# Designing a nanobody against an SRPBCC domain protein

Our target was an SRPBCC domain-containing protein from Bacteroidota.

Target sequence: MKEQYELEFVLPVSPKLLYQLISTEEGLSKWFADRVNIQKDNLTFVWSKENFEAKILAQKECKFFKYAWLEDIESNNNYFVEFSISSNQNDNSTILKITDFTDPHERNENIMLWNSNIDQLKRAMGING

Starting nanobody, numbered sequentially along the chain: EVQLVESGGGLVQAGGSLRLSCAASGRTDGIYSMGWFRQAPGKERTFVARISFLLDITYYADSVKGRFTISRDNAKNTVYLQMNSLKPEDTAIYYCAAKVDYGGGKTETYWGQGTQVTVSS

This is the structural model for those sequences.
Amino acid sequence: MKEQYELEFVLPVSPKLLYQLISTEEGLSKWFADRVNIQKDNLTFVWSKENFEAKILAQKECKFFKYAWLEDIESNNNYFVEFSISSNQNDNSTILKITDFTDPHERNENIMLWNSNIDQLKRAMGING
Amino acid sequence: EVQLVESGGGLVQAGGSLRLSCAASGRTDGIYSMGWFRQAPGKERTFVARISFLLDITYYADSVKGRFTISRDNAKNTVYLQMNSLKPEDTAIYYCAAKVDYGGGKTETYWGQGTQVTVSS
């Protein structure tokens, strides 16, 4: 049984740019997957020439983008991935919160994998480059 | 896709030893963890041991600590389970598992076919 966990990252970019990168075919394809196709609420992520199907559960411009793997839905599990955007009022920086689910004994590995993904996101934004 | 081939199971007397092997093939680039689970007759599949390739540490169930050792071949995607001081309660089908990171937070678990270990008293 998987447990929910959250990560937060402070990014020096606008909420609008971040939202484009986390919610669109073009944006997600720059950092998250090799290719992304979106048809209504159906998502297809391509990694290493393999397709992984997901469903968009909810989204709100510049606020969040939430989806679930089709495999989890078909297994009647309530697991999901959510990207949430908020602003730091003090310095206009943007906070990205990631909510995900993991087997508890693999939490540290999954955190390291997300850190690696966020490094790719930073490169797509041009801030590690 | 990853394929896992287990070997080394068999019949052994209590107090004896066995060494299980699990070789991974196919798309092995993304494997970040490998390990062993077991299923005793009439029971659920339970964790035995795993090695994290990301963290370079090993994990063991309390019931096997000090008796079992998981290791890997540094040059290959193969893990071993050395099982010493075997007891009748270790009798089970032992399954190899590999965890693969595809990217973007998508991971998958692949399972071997299982290998029978029987410990007679």
């Amino acid at each position: 049984m998987k447990e929910q966990y959250e990560l937060e990252f402070v990014l020096p970019v606008s909420p609008k740019l971040l939202y484009q990168l986390i919610s669109t075919e073009e944006g997600l394809s720059k950092w998250f997957a090799d290719r992304v196709n979106i048809q209504k609420d159906n998502l297809t992520f391509v990694w290493s020439k393999e397709n992984f199907e997901a469903k968009i559960l909810a989204q709100k411009e510049c606020k969040f983008f939430k989806y679930a793997w089709l495999e989890d839905i078909e297994s009647n599990n309530n697991y999901f991935v959510e990207f949430s955007i908020s602003s730091n009022q003090n310095d206009n920086s943007t906070i990205l919160k990631i909510t995900d689910f993991t087997d508890p004994h693999e939490r540290n590995e999954n955190i390291m994998l997300w850190n690696s993904n966020i490094d790719q996101l930073k490169r797509a934004m041009g801030i590690n480059g | 896709e990853v394929q896992l081939v287990e070997s080394g199971g068999g019949l052994v007397q209590a107090g004896g030893s066995l060494r299980l092997s699990c070789a991974a093939s196919g798309r092995t680039d993304g494997i970040y963890s490998m390990g062993w689970f077991r299923q005793a007759p009439g029971k659920e599949r339970t964790f035995v041991a795993r090695i994290s390739f990301l963290l370079d540490i090993t994990y063991y169930a309390d019931s096997v600590k000090g008796r079992f050792t998981i290791s890997r071949d540094n040059a290959k995607n193969t893990v071993y389970l050395q099982m010493n001081s075997l007891k009748p309660e270790d009798t089970a089908i032992y399954y190899c598992a590999a965890k693969v990171d595809y990217g973007g937070g998508k991971t998958e678990t692949y399972w071997g076919q299982g290998t029978q270990v029987t410990v007679s008293s």

Everything we say here about structures and binding comes from computational prediction rather than measurement.

## 1. Y32M, L55P, G104P and Y110K

Let's begin with the binder's loops. Y32 in CDR1 lay against target E109 and L113, and L55 in CDR2 against target N108, E109 and M112. In CDR3, the G104 backbone hydrogen-bonded to target N117, while Y110 had no lasting contact.

Carrying Y32M, L55P, G104P and Y110K, the binder formed a far weaker predicted interaction than the starting design, which remained our working design. No reliable pose emerged, so we could not single out an edit.

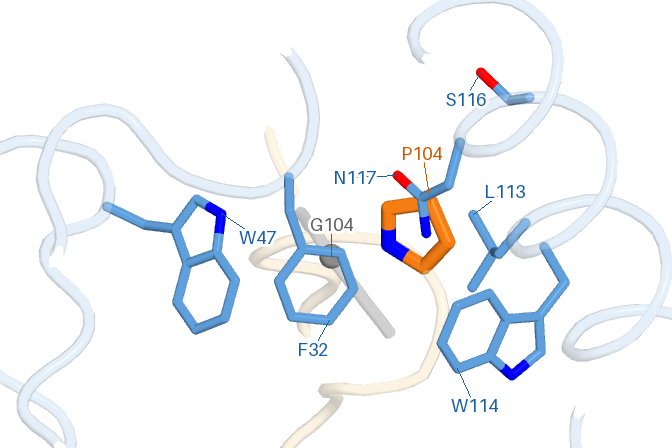
G104P near target W47, L113 and N117, with the variant laid onto the earlier pose; the old side chain is gray, the new one orange and the target's residues blue. Dashes in these pictures mark polar contacts in a single prediction; some don't hold up in repeat predictions, and the text doesn't count them.

## 2. S52R

Binder S52, in CDR2, sat against target E109 and hydrogen-bonded to it. With S52R introduced, binding was predicted to weaken sharply, and the pose became uncertain. You might expect arginine to welcome a glutamate, but it may simply have been too long for this spot.

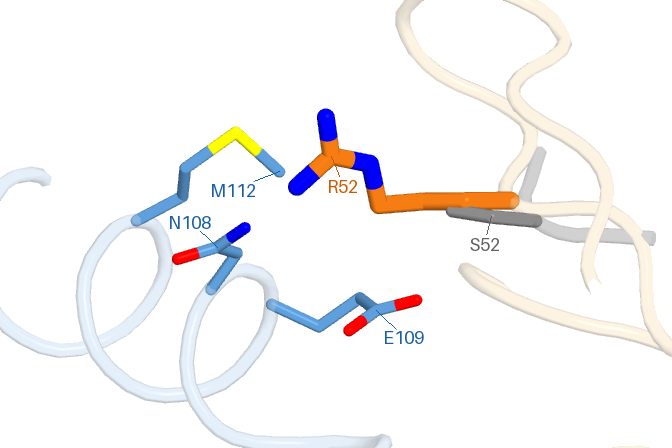
S52R beside target N108, E109 and M112.

## 3. S52T

Threonine keeps the hydroxyl that binder S52 offered to target E109 and adds a methyl group. In the modelled complex, the S52T variant bound far less favorably than the working design, again without a dependable pose. That suggested a position with very little room to spare.

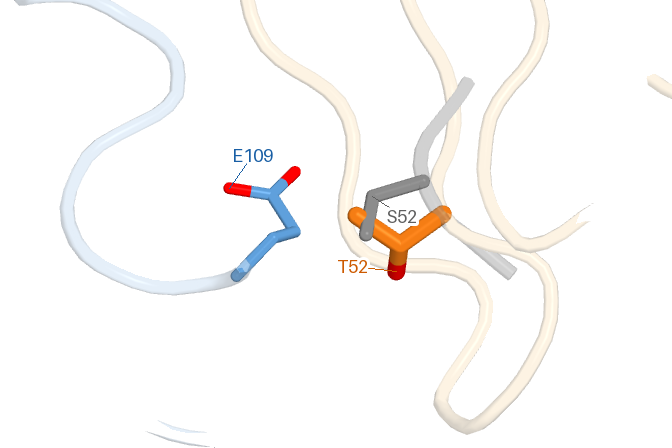
S52T beside target E109.

## 4. D101Y

In CDR3, binder D101 rested on target L113. D101Y appeared to improve predicted binding, and it became the working design.

The tyrosine kept L113 and added a hydrogen bond to target N117, although binder R27 no longer leaned on target S48. A neutral side chain probably suited the greasy leucine better than a carboxylate did, and the new bond may have helped.

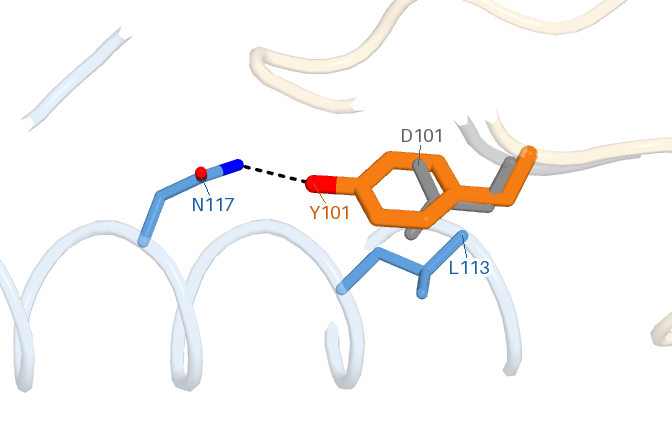
D101Y with target L113 and N117.

## 5. D29E, Y102F, G104A and K106Y

Binder D29, in CDR1, had no regular partner, and G104 bonded to target N117. Binder Y102 and K106 both lay on target W47 and F52, with K106 also reaching target W69 and forming a salt bridge to E71.

Under D29E, Y102F, G104A and K106Y, the predicted interaction was disfavored. Binder E29 stayed free, F102 kept target F52 and bonded through its backbone to W47, and A104 traded N117 for target F45. Binder Y106 kept F52 and W69 but had only a hydrogen bond to E71. The lost salt bridge may have mattered, though no edit was isolated.

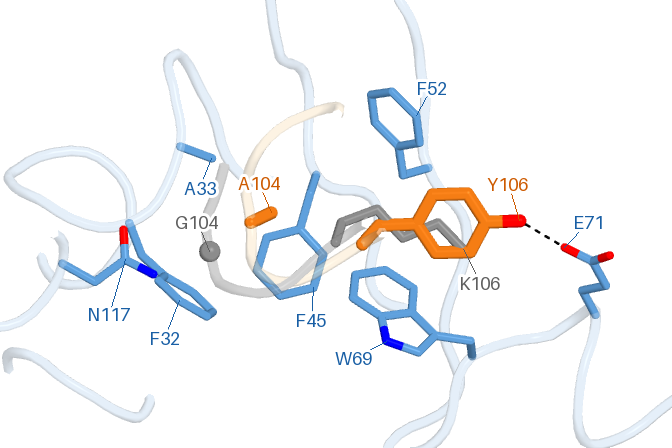
K106Y and G104A with target F45, F52, W69, E71 and N117.

## 6. Y32L, Y101I, Y102L and K106I

Here binder Y32 contacted target E106 and E109, Y101 held target L113 and N117, and Y102 and K106 covered the target's aromatic patch around W47 and F52.

With Y32L, Y101I, Y102L and K106I, the complex was expected to form far less readily, and no convincing pose was found. These aliphatic side chains cannot make hydrogen bonds or salt bridges, so losing several polar links at once was a plausible cause.

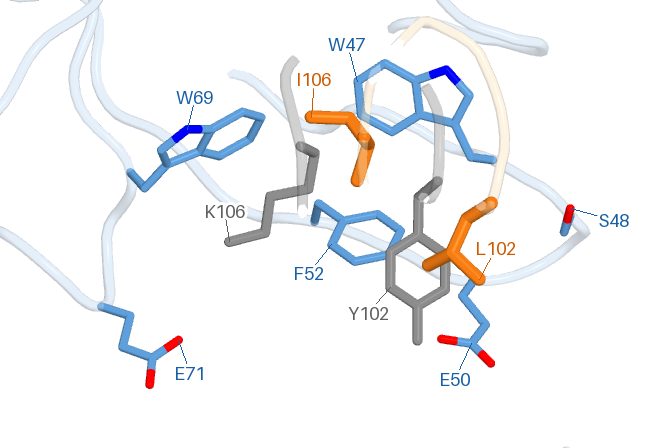
K106I and Y102L near target W47, F52, W69 and E71.

## 7. R27T, S52Q, G104K and G105T

In CDR1, binder R27 bonded to the target's S48 backbone and paired with target E50. Binder S52 held target E109, G104 bonded to target N117, and G105 grazed target W114 and N117.

Carrying R27T, S52Q, G104K and G105T, the binder had a much weaker predicted interaction than the working design. Binder K104 reached target L113, S116 and N117, and T105 found target F32 and W47. But binder T27 lost its partners, Q52 touched E109 without a hydrogen bond, and L54 and L55 came off E109. The loosening of CDR2 may have outweighed the gains in CDR3.

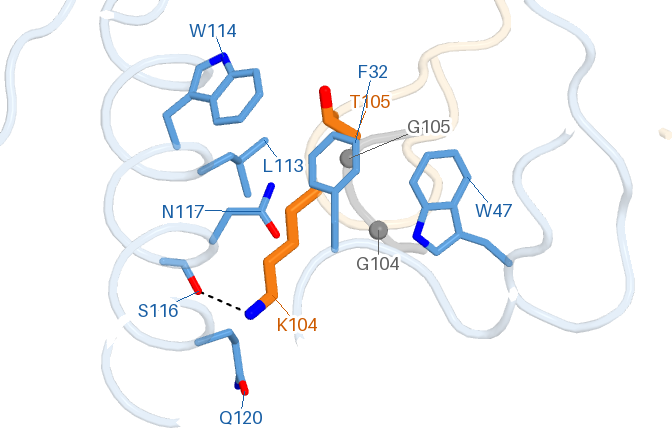
G104K and G105T with target F32, W47, L113, S116 and N117, with the old binder laid onto the new pose.

## 8. R50L

Binder R50, in CDR2, lay against target H105, hydrogen-bonded to its backbone and side chain, and formed a salt bridge with target E109.

With R50L introduced, binding was predicted to weaken. The leucine touched target H105 and E106, while binder F47 picked up H105 and Y59 bonded to E109. These contacts apparently could not replace a positive charge on this acidic surface.

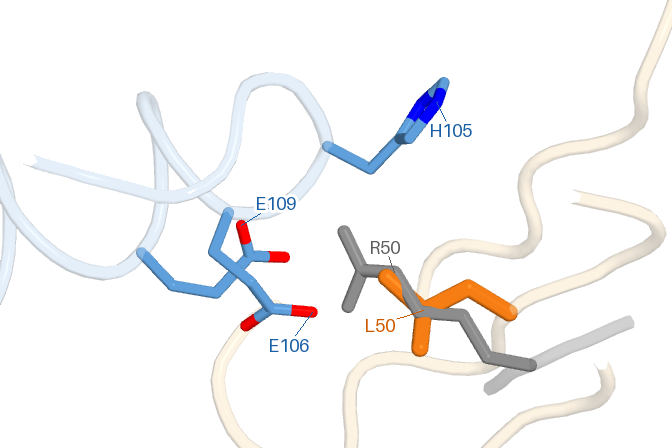
R50L with target H105, E106 and E109.

## 9. I57V, Y102F, G104A and T109L

Binder I57 in CDR2 and T109 in CDR3 had no consistent contacts. Binder Y102 lay on target W47 and F52, and G104 bonded to target N117.

In the modelled complex, the variant with I57V, Y102F, G104A and T109L bound about as favorably as the working design, which we kept. Binder V57 and L109 stayed free, and F102 added target E50. Binder A104 settled on target F32 and F45, making a backbone-to-backbone hydrogen bond with F32, while binder R50 lost some of its hold on target H105. Gains and losses may have cancelled.

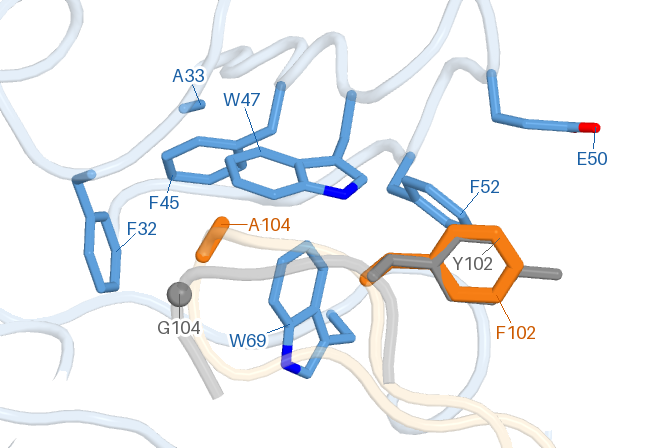
G104A and Y102F with target F32, F45, W47, E50 and F52.

## 10. G103W

Binder G103, in CDR3, only brushed target F32 and W47. G103W appeared to impair predicted binding.

Yet the tryptophan spread across target F32, W47, S116, N117 and Q120, and its backbone bonded to W47. Binder R50 loosened from target H105, but that had also happened in variant 9 with no net cost. The contacts did not explain this result.

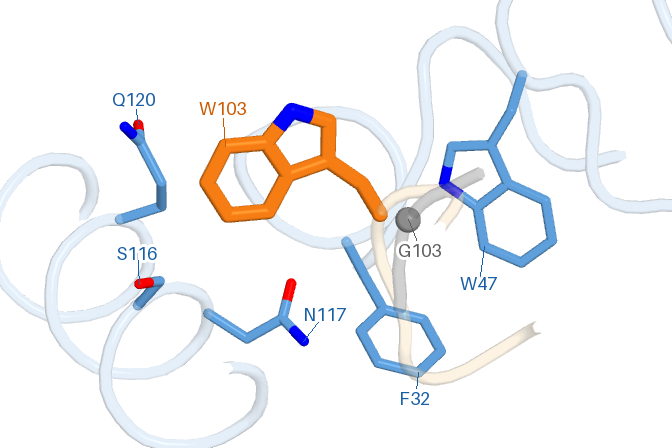
G103W with target F32, W47, S116, N117 and Q120.

## 11. R50N

We returned to binder R50, the partner of target H105 and E109, with a short, polar side chain. Under R50N, the predicted interaction was disfavored.

The asparagine hardly reached target E106, and binder F47 and Y59 again stepped in at H105 and E109. Taken with R50L, this suggested that the site needed arginine's reach and charge.

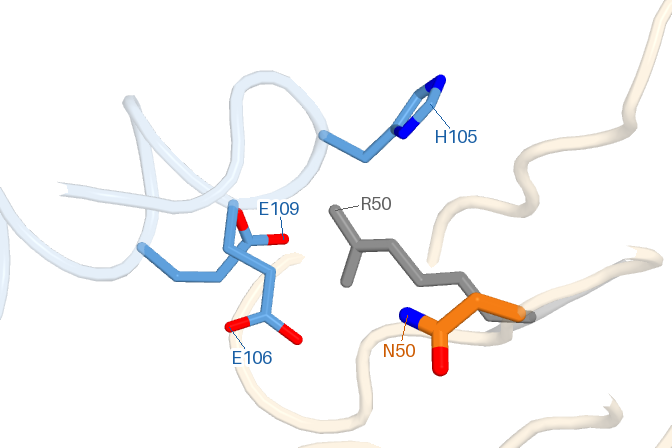
R50N with target H105, E106 and E109.

## 12. Y32E, R50G, Y102F and G104N

Binder Y32 and R50 together engaged target H105, E106 and E109, while Y102 lay on target W47 and F52 and G104 bonded to target N117.

With Y32E, R50G, Y102F and G104N, the complex was expected to form much less readily, and it had no trustworthy pose. Adding an acid and removing a base beside the target's glutamates probably hurt, though we could not separate the edits.

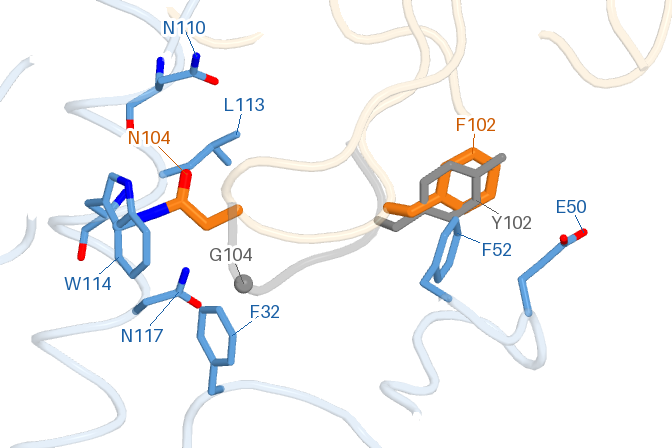
G104N and Y102F near target F32, E50, F52 and N117.

## 13. Y59F

Binder Y59, in CDR2, just skimmed target E109. Carrying Y59F, the binder roughly matched the working design in predicted binding, and the edit was not kept. The phenylalanine stayed equally marginal, and binder S52 sat less snugly on E109. The hydroxyl seemed to contribute little here.

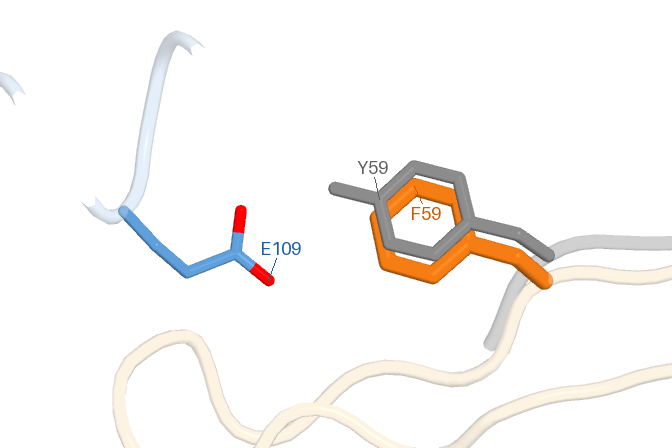
Y59F near target E109.

## 14. L55A and K99G

Binder L55 touched target E109 and M112. Binder K99, at the base of CDR3, made salt bridges with target D103 and E106.

With L55A and K99G introduced, binding was predicted to improve, and both entered the working design. Binder A55 kept only M112, and G99 had no stable contact. Meanwhile binder Y32 closed in on E106 and F47 on target H105, although binder R50 lost a hydrogen bond to H105. Smaller side chains perhaps let their neighbors settle, but neither edit was tested alone.

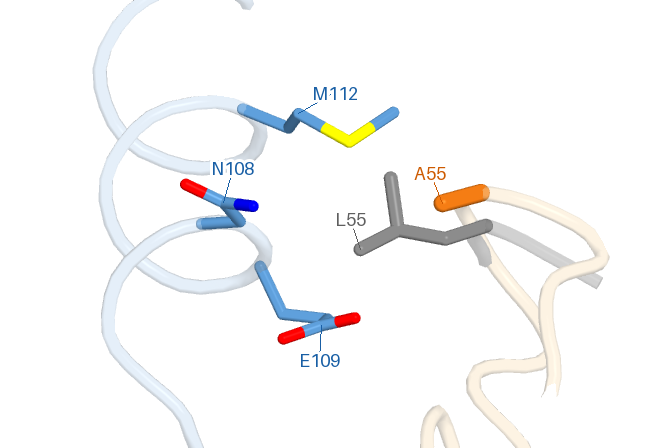
L55A with target N108, E109 and M112.

## 15. Y102F and T109I

Binder Y102 still lay on target W47 and F52, and binder T109 had no fixed partner. In the modelled complex, the variant with Y102F and T109I bound about as favorably as the working design, which stayed in place.

Binder F102 kept only F52, while I109 reached target D103 and E106. A hydrocarbon side chain probably gained little from touching acids.

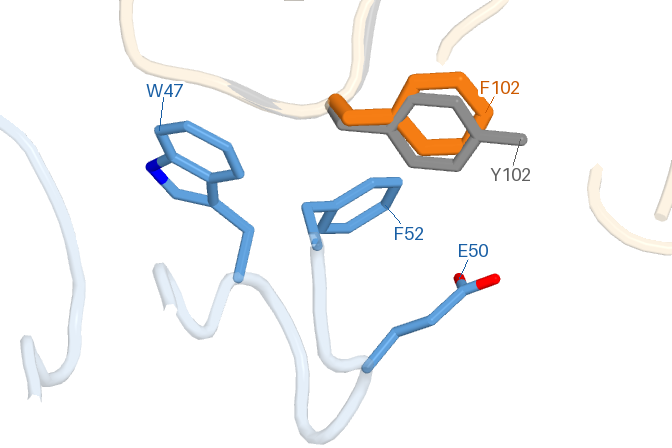
Y102F with target W47, E50 and F52.

## 16. S33D

Binder S33, in CDR1, hydrogen-bonded to target E106. S33D appeared to impair predicted binding. The bond disappeared and two carboxylates now sat close together, so repulsion was the likely reason.

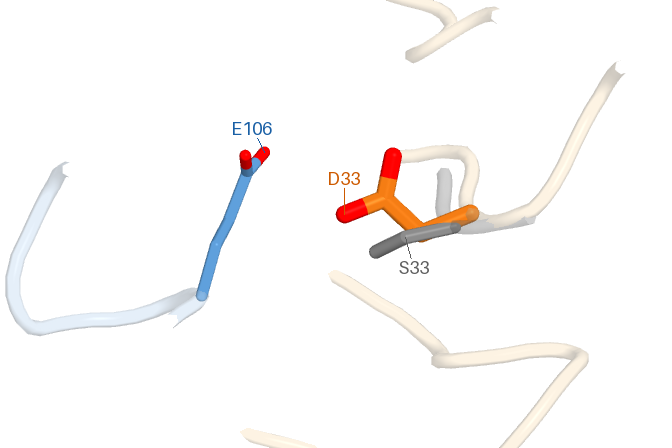
S33D beside target E106.

## 17. Y101N, Y102I, G104P and K106Y

Binder Y101 held target L113 and N117, and G104 also bonded to N117. Binder Y102 and K106 shared target W47 and F52, with K106 extending to target W69.

Under Y101N, Y102I, G104P and K106Y, the predicted interaction was favored, and this became the working design. Binder N101 kept only L113, and I102 drew back from W47 and F52. Binder P104 nestled among target F32, A33, F45, W47, F52 and W69, while Y106 lay on F52 and W69 and hydrogen-bonded to target E71. Binder Y32 and T107 gained target N110, and the T107 backbone bonded to target K2.

Proline's ring suits aromatic surfaces, and the smaller residue at 102 may have made room for it. But remember that G104P and K106Y had each appeared in poorer variants, so the credit belonged to the combination.

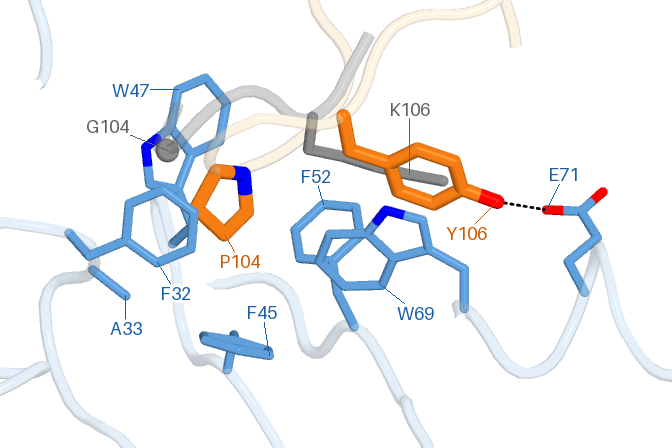
G104P and K106Y with target F32, A33, F45, W47, F52, W69 and E71.

## 18. I102F and E108K

In CDR3, binder I102 lightly touched target W47 and F52, and binder E108 sat near the like charges of target E71 and D72.

With I102F and E108K, the complex was expected to form far less readily. Binder K108 did make a salt bridge with E71, and F102 rested on F52. But binder P104 left target A33, F45 and F52 and picked up N117. Phenylalanine had been tolerated at 102 with glycine or alanine at 104, so it may have competed with the proline here, though the lysine could also have shifted the loop.

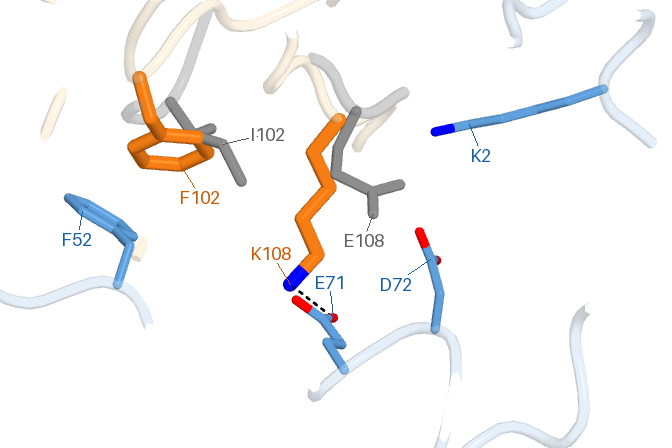
I102F and E108K with target K2, F52, E71 and D72.

## What this target wants

The best design was variant 17, predicted to bind far better than the start, with a confidently modelled interface. It carried L55A, K99G, D101N, Y102I, G104P and K106Y.

Final sequence: EVQLVESGGGLVQAGGSLRLSCAASGRTDGIYSMGWFRQAPGKERTFVARISFLADITYYADSVKGRFTISRDNAKNTVYLQMNSLKPEDTAIYYCAAGVNIGPGYTETYWGQGTQVTVSS

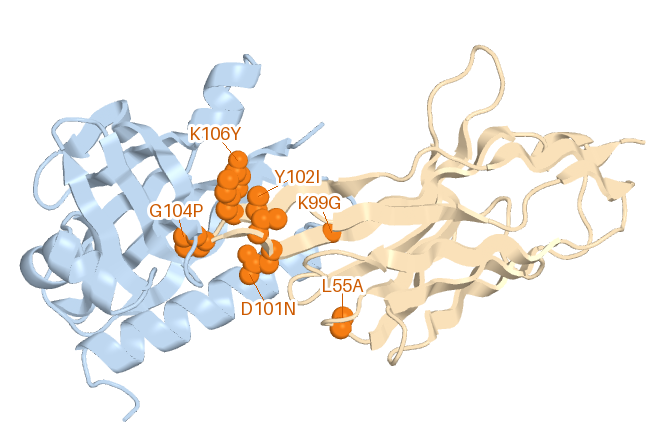
The whole final complex, with the target pale blue, the binder pale orange and the side chains that differ from the start as orange spheres.

So what do the predictions favor? Along the target's H105 to L113 stretch, they favor a long, positive side chain at binder position 50, where arginine paired with target E106 and E109, and small hydrogen-bond donors at 33 and 52, both serine. Binder Y32, L54 and a neutral residue at 101 covered target L113, while framework F37 and F47 lay against target H105.

At the target's aromatic patch, they favor binder P104 among the rings, together with a modest side chain at 102 and Y106 reaching target E71. Beside them, the hydroxyl of binder T107 bonded to target N110.

The predictions argue against an acid at binder position 33, anything larger than serine at 52, losing the arginine at 50 and tryptophan at 103. They also caution against judging an edit by its own contacts: one variant gave up salt bridges and improved, while another gained one and fared far worse.